Designing an antibody Fv against a winged helix-turn-helix domain-containing protein

Target sequence: MNDNPNIQESESQCKRILAYLLNGSRITSLEALRLFGCMRLASRISDLRKSHPEIKFKATRVETTTGKRVAQYYIESIQ

Starting Fv, numbered sequentially along each chain: VH: EVQLVESGGGLVQPGGSLRLSCAASGFTFSKYFMHWVRQAPGKGLEWVAKIFDRYGIIYYADSVKGRFTISADTSKNTAYLQMNSLRAEDTAVYYCSRERVGKPSKGLDYWGQGTLVTVSS VL: DIQMTQSPSSLSASVGDRVTITCRASQDISNFLAWYQQKPGKAPKLLIYSASTLQSGVPSRFSGSRSGTDFTLTISSLQPEDFATYYCQQSYNFGPWTFGQGTKVEIK

Modelled complex:
């Protein structure tokens, strides 16, 4: 539940992230912040799973330049 | 077989309007972005706009924003480009093309024959 | 916008020559780069996508490669039907997409 004055911003972030992934790109939290101002990528992916049950979103682990492992999301398939 | 057929081009005065159509067949329309790409006489290719109608995802080149509207009717397997406030620099052959959605893009793998738009006094 | 700087603008070559065309992207575009061939009066034809993957039905004399933001189309042995204009195109992000200015390959 998103009861804040930026609810339209989070919906816009979802659409932009969805478009980015539909183009065949993969995204980490840092990329989501840099590209779309999205501070909570996992939440936006959860929202997208709910609004688009036909899309199979997957995550893999990738290593950052600092050696940390983070989630990288992508679309595996669309029914 | 995949086919894309553009229509609606013609001669129009500056400030005028035209609507282009791209009739598609031979593939699952709802799995593709539809694109418009134009080419001025003797010049290179310029991307214009794309749409994924299923999710309402639309993008325009800066040169056409506010003047052109891309749309699609999935029930007719047809994409459209409404062109308003036309200028001489919009003179070009307009191609429609498709892009597979999801996995890494396979480029614009099929193109129509193009339709000529001439904007002249 | 992501600019694609394509070189050369034109070249002359003989049948059988090895031809190399380059594009440089103004930023990282990963492997989201396609190559197209266009003959006069015809629509462009996709040759290569994802920088190096050959489109179905395209002869194996065509190949693509990537080094960072530099991309290369190579025709290993030029054939008479290969005289055309070639365009690179980045498809990074959902838009705007951009093309290089083109390279005209002419018969010597």
């Amino acid at each position: 539940m998103n009861d804040n004055p930026n609810i339209q911003e989070s919906e816009s972030q979802c659409k932009r992230i969805l478009a980015y992934l539909l183009n065949g790109s993969r995204i980490t939290s840092l990329e989501a912040l840099r590209l779309f101002g999205c501070m909570r990528l996992a939440s936006r992916i959860s929202d997208l799973r709910k609004s688009h049950p036909e899309i199979k979103f997957k995550a893999t682990r990738v290593e950052t330049t600092t050696g940390k492992r983070v989630a990288q999301y992508y679309i595996e398939s669309i029914q | 077989e995949v086919q894309l057929v553009e229509s609606g081009g013609g001669l129009v005065q500056p400030g005028g309007s035209l609507r282009l159509s791209c009739a598609a067949s031979g593939f699952t329309f709802s799995k593709y972005f539809m694109h418009w790409v134009r080419q001025a006489p003797g010049k290179g290719l310029e991307w214009v706009a794309k749409i994924f109608d299923r999710y309402g995802i639309i993008y325009y080149a800066d040169s056409v924003k506010g003047r052109f509207t891309i749309s699609a009717d999935t029930s007719k397997n047809t994409a459209y480009l409404q062109m308003n406030s036309l200028r001489a620099e919009d003179t070009a052959v307009y191609y429609c093309s498709r892009e597979r959605v999801g996995k890494p893009s396979k480029g614009l793998d099929y193109w129509g024959q193009g339709t000529l738009v001439t904007v002249s006094s | 916008d992501i600019q694609m700087t394509q070189s050369p603008s034109s070249l002359s070559a003989s049948v059988g020559d090895r031809v190399t065309i380059t594009c440089r992207a103004s930023q990282d575009i990963s492997n989201f780069l396609a190559w197209y061939q266009q003959k006069p009066g015809k629509a462009p034809k996709l040759l290569i996508y994802s920088a190096s993957t050959l489109q179905s039905g395209v002869p194996s004399r065509f190949s693509g490669s990537r080094s960072g933001t530099d991309f290369t189309l190579t025709i290993s042995s030029l054939q008479p039907e290969d005289f055309a204009t070639y365009y690179c195109q980045q498809s990074y992000n959902f838009g705007p997409w951009t093309f290089g200015q083109g390279t005209k390959v002419e018969i010597k």

All structures here are computed rather than measured, and every gain or loss in binding reflects how a structure prediction model rates that variant's interface.

Q: The starting Fv is the first template. What does heavy F33I/Y55M/G56K with light F32T do to it?

A: The combination is predicted to weaken binding greatly. In the template, heavy Y55 in CDR-H2 nestles among target L18, L22, H52, E54 and I55, and the heavy G56 backbone hydrogen-bonds to target K15. Heavy F33 rests on target L22, and light F32 on target G24 and S25. The variant cannot be placed reliably. Losing three aromatic rings and a flexible glycine could explain this, but no single change can be blamed.

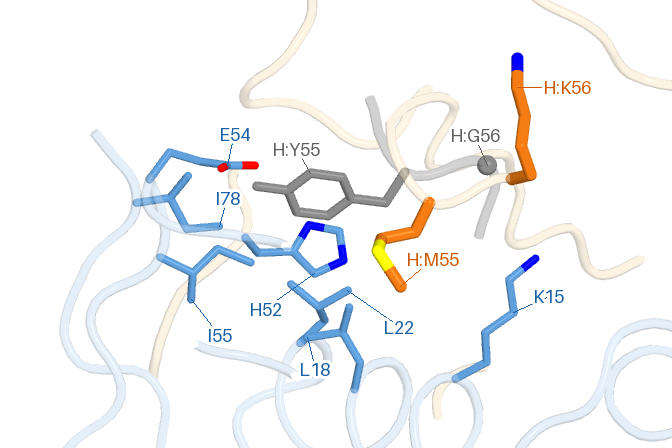
Heavy Y55M/G56K near target K15, L18, L22, H52 and E54, with old side chains gray, new ones orange and target residues blue. Only one of the repeated predictions is pictured each time, with dashes for its possible hydrogen bonds; only those that persist from model to model count as bonds in the text.

Q: How does heavy R54K with light F32Y fare?

A: Predicted binding is reduced. Heavy R54 in CDR-H2 hydrogen-bonds to the backbone of target Q79, and lysine keeps its charge with less reach. Tyrosine adds a hydroxyl to the CDR-L1 ring lying on target G24 and S25. The variant's position is uncertain, and either change could be responsible.

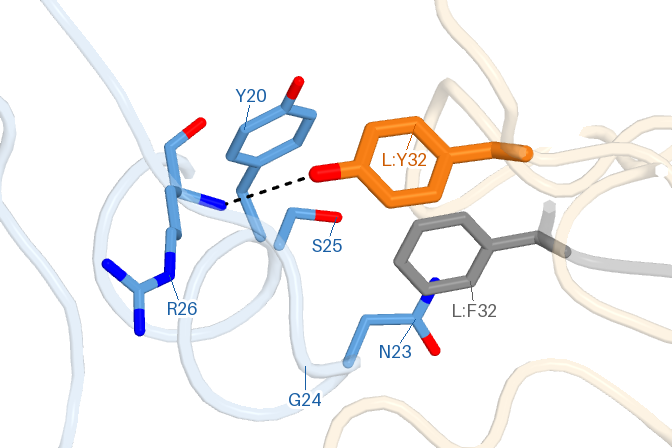
Light F32Y beside target N23, G24 and S25.

Q: What follows from light Y92F, in CDR-L3?

A: Predicted binding is essentially unchanged. The tyrosine only grazes target N23, and the phenylalanine only grazes target Y20, so the hydroxyl appears to contribute little. The template stays as it is.

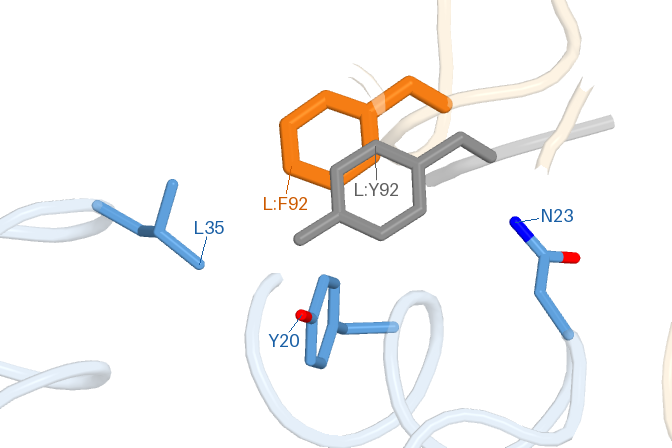
Light Y92F near target Y20, N23 and L35.

Q: What is the effect of heavy V101I/G102S, in CDR-H3?

A: The pair is predicted to be tolerated, without a gain. Heavy V101 sits against target L22, and the longer isoleucine also reaches target I78. However, heavy G102 makes a backbone-to-backbone hydrogen bond with target L22, whereas serine just brushes target G24. The two effects may cancel, and neither change is kept.

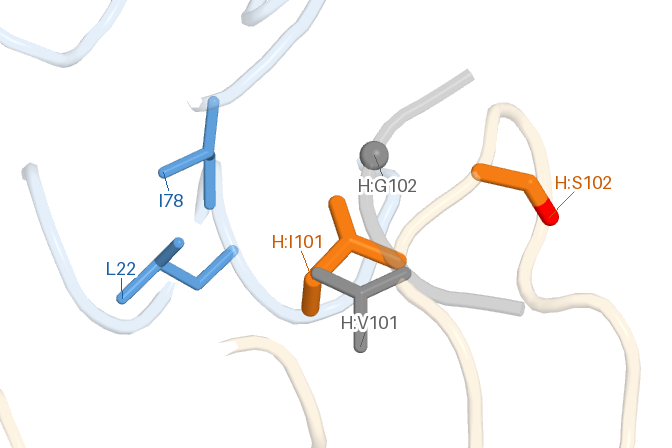
Heavy V101I/G102S with target L22 and I78.

Q: What happens with heavy Y55I and light F94R?

A: The variant is much less likely to bind, by the model. Branched isoleucine replaces the flat heavy-chain ring beside target L18, L22 and H52. Charged arginine replaces the CDR-L3 ring that leans on target Y20 and F36. No dependable complex emerges. Both sites plausibly prefer an aromatic partner, though this round cannot separate them.

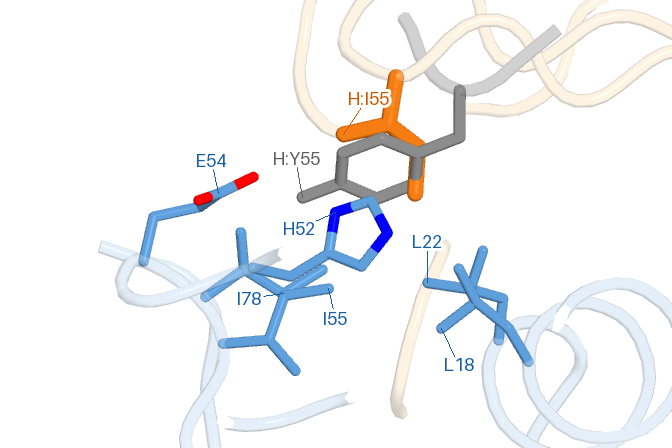
Heavy Y55I among target L18, L22, H52, E54 and I55.

Q: How does the model respond to heavy Y59L, in CDR-H2?

A: Predicted affinity holds about level. The tyrosine makes only glancing contact with target A19, and leucine makes none that lasts. In this template there seems to be little to lose here, and the change is not adopted.

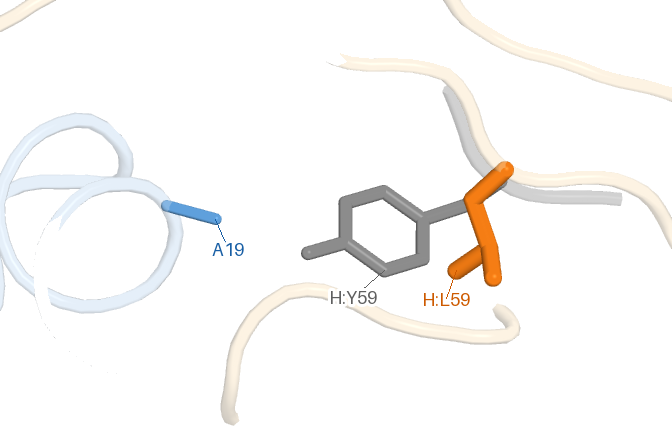
Heavy Y59L near target A19.

Q: What comes of heavy G56A/G102R/K103R with light N93S?

A: These changes are predicted to be very damaging. Three replaced residues make hydrogen bonds through their backbones: heavy G56 to target K15, heavy G102 to target L22, and light N93 to target N23. Light N93 also lies against target Y20, while heavy K103 skims target G24 and E76. The model finds no convincing arrangement for the variant. Side chains added at the glycines may crowd or reshape the loops, but the cause is unresolved.

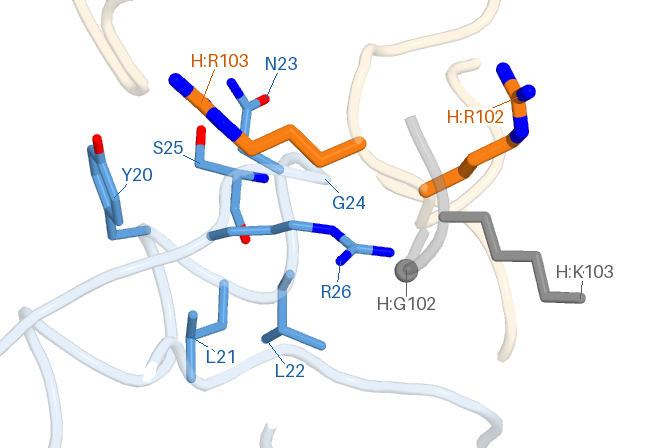
Heavy G102R/K103R near target L22, N23 and G24, with the variant overlaid on the earlier design's pose.

Q: What does heavy Y55F do?

A: It leaves predicted binding about the same. Phenylalanine gives up the hydrogen bond to target E54 but still fits against target L18, L22, H52, E54 and I55. This suggests that the ring matters more than its hydroxyl. The template keeps tyrosine.

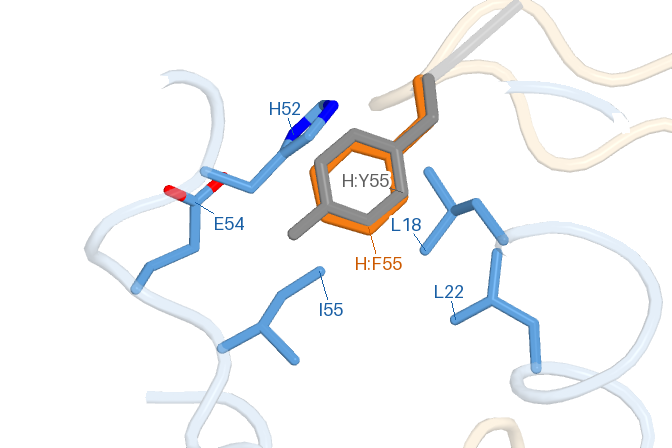
Heavy Y55F among target L18, L22, H52, E54 and I55, with the old binder overlaid on the new pose.

Q: How does heavy R54E/Y55W compare with the template?

A: Predicted affinity decreases sharply. Glutamate cannot donate arginine's hydrogen bond to the target Q79 backbone, and it brings negative charge near target E54. Tryptophan may be too bulky for the site that accepts tyrosine or phenylalanine. With no trustworthy structure for the variant, both explanations remain inferences.

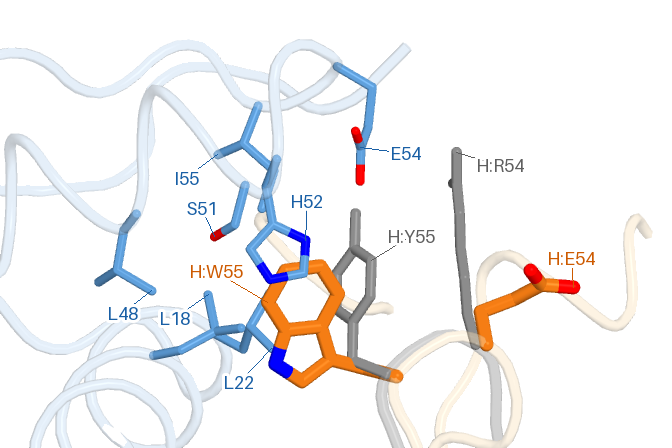
Heavy R54E/Y55W near target L22, H52 and E54, with the variant overlaid on the earlier design's pose.

Q: What is the result of heavy M34I/I57L?

A: It is predicted to strengthen binding greatly, and it becomes the template. Heavy I57 in CDR-H2 touches target A19, while leucine covers both A19 and L22. Branching farther from the backbone may suit this nonpolar helix surface. Heavy Y59 gains a hydrogen bond to target N23, although light N93 loses its own and heavy F52 leaves target L22. Heavy position 34 in CDR-H1 has no lasting target contact with either residue, but an indirect contribution cannot be excluded.

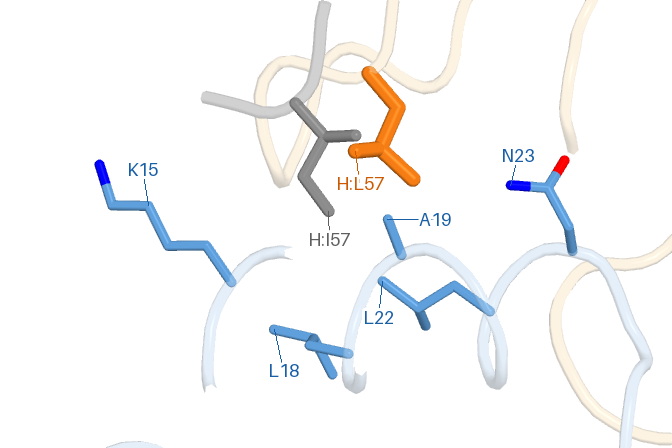
Heavy I57L beside target A19, L22 and N23.

Q: What does heavy P104A, in CDR-H3, do to this template?

A: Predicted binding is improved, and the change is carried forward. Proline lightly touches target G24 and R26, and alanine only G24, so local contacts do not explain the gain. Elsewhere, heavy K31 settles against target Q79 and light N93 hydrogen-bonds to target S25. Removing proline's backbone constraint may let the Fv seat itself better.

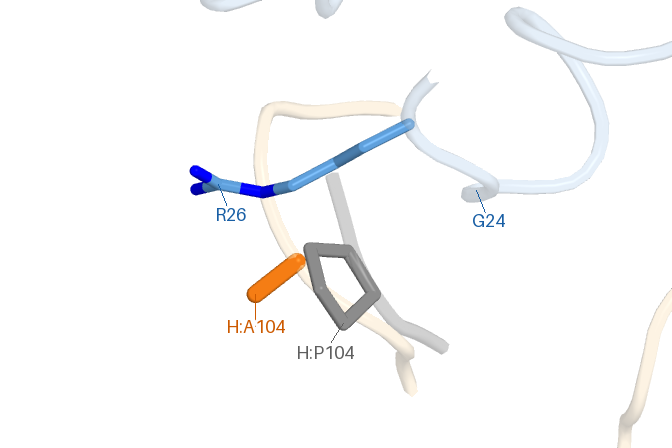
Heavy P104A near target G24 and R26.

Q: What happens when heavy R54K is made alone?

A: Predicted affinity decreases, so arginine stays. In this template, either residue makes only faint contact with target E54, I78 and Q79. With lysine, however, heavy K31 comes away from target Q79 and heavy F52 from target I78. Arginine may help position its neighbours against the target's C-terminal end, which positive charge alone apparently does not achieve.

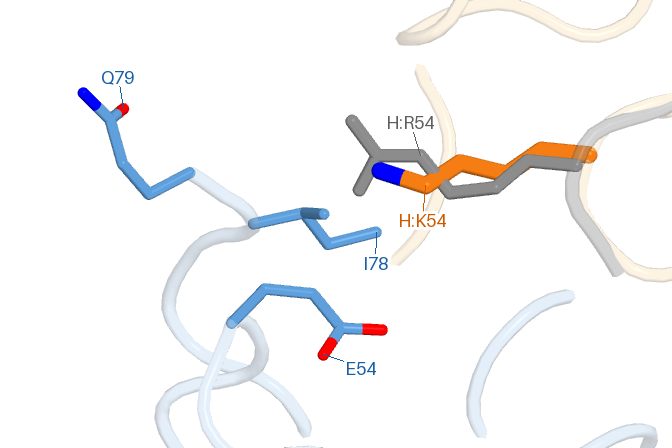
Heavy R54K near target E54, I78 and Q79.

Q: How does heavy F52N/V101I with light S30N/G95K fare?

A: The set is predicted to be advantageous, and all four changes enter the template. Heavy F52 rests on target I78, whereas asparagine has no persistent contact. Heavy I101 holds target I78 but gives up valine's contact with L22. Light positions 30 and 95 stay off the target before and after.

Hydrogen bonds to the target backbone appear elsewhere: heavy K31 to I78, heavy G102 to L22, and heavy K103 to E76. These may outweigh the packing lost between heavy K31 and target Q79, light F32 and target G24, and light F94 and target A19. No change can be credited alone, and heavy V101I brought no gain in its earlier pairing.

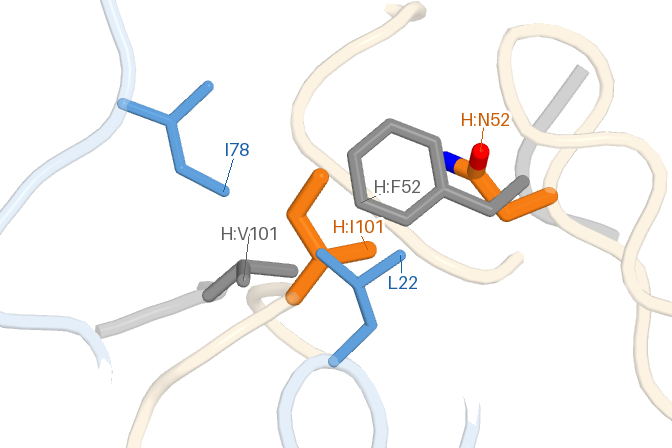
Heavy F52N/V101I with target L22 and I78.

Q: What is the effect of heavy L57T/Y59K with light F32P/F94V?

A: This variant is less likely to bind, by the model, and is set aside. Small, polar threonine only skims target A19 and L22, which heavy L57 covers. Lysine loses heavy Y59's packing and hydrogen bond with target N23, and proline loses light F32's slight touch on target G24. At light position 94, valine keeps target Y20 but trades N23 for L35. New contacts from heavy F33 to target L22 and from light N93 to target N23 and S25 apparently do not compensate.

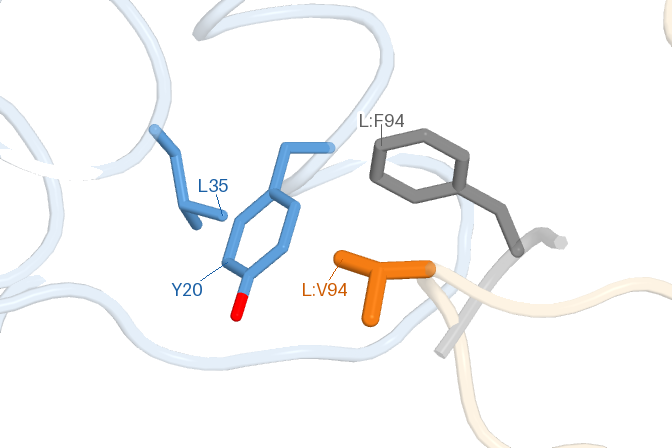
Light F94V near target Y20 and L35, with the old binder overlaid on the new pose.

Q: What does light F94V do by itself?

A: It is predicted to weaken binding. Phenylalanine spans target Y20 and N23, while valine reaches only Y20. Light F32 gains contact with target S25, but the smaller side chain probably leaves too much of the helix uncovered. This change may also account for part of the previous round's loss.

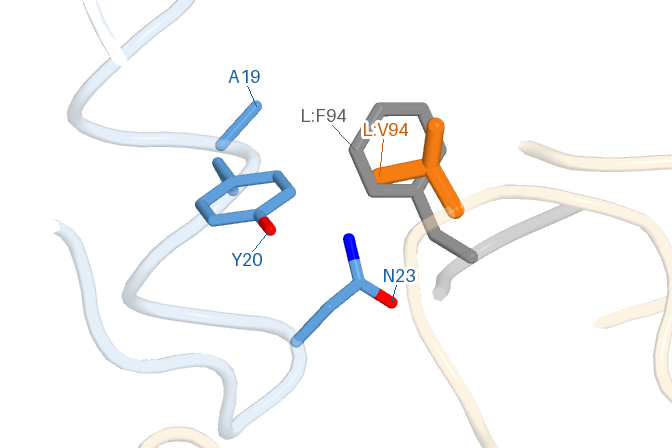
Light F94V beside target A19, Y20 and N23.

The best design overall carries heavy M34I/F52N/I57L/V101I/P104A and light S30N/G95K. Its predicted binding is far better than the starting Fv's, and its interface is modelled with confidence.

Final sequence: VH: EVQLVESGGGLVQPGGSLRLSCAASGFTFSKYFIHWVRQAPGKGLEWVAKINDRYGLIYYADSVKGRFTISADTSKNTAYLQMNSLRAEDTAVYYCSRERIGKASKGLDYWGQGTLVTVSS VL: DIQMTQSPSSLSASVGDRVTITCRASQDINNFLAWYQQKPGKAPKLLIYSASTLQSGVPSRFSGSRSGTDFTLTISSLQPEDFATYYCQQSYNFKPWTFGQGTKVEIK

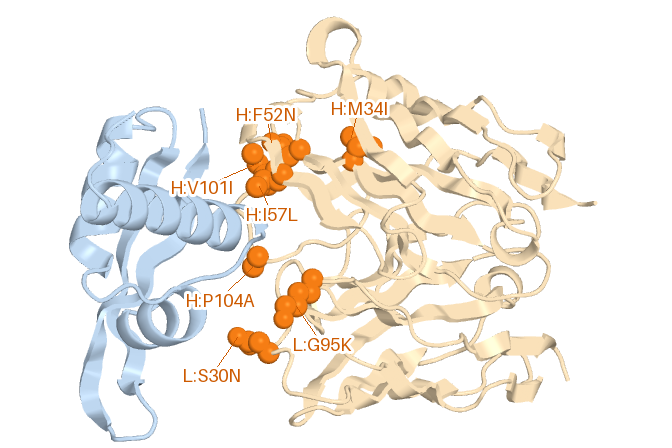
The whole final complex, with the target pale blue, the binder pale orange and side chains that differ from the start as orange spheres.

The predictions favor nonpolar coverage of the target helix from A19 to N23. That means a tyrosine or phenylalanine at heavy 55 against target L22, H52 and I55, leucine at heavy 57 over target A19 and L22, and phenylalanine at light 94 over target Y20 and N23. Target N23 also takes hydrogen bonds from heavy K50 and Y59, with heavy F33 alongside.

Around this core, the predictions favor hydrogen bonds to the target backbone: heavy G102 to L22, heavy K103 to E76, heavy K31 to I78 and heavy R54 to Q79. A branched nonpolar residue at heavy 101 covers target I78, and alanine is preferred over proline at heavy 104.

The clearest changes to avoid are heavy R54K and light F94V, each of which lowers predicted binding alone. Methionine, isoleucine or tryptophan at heavy 55, and replacements of heavy G56 or light F32, also call for caution, though they were tried only alongside other changes.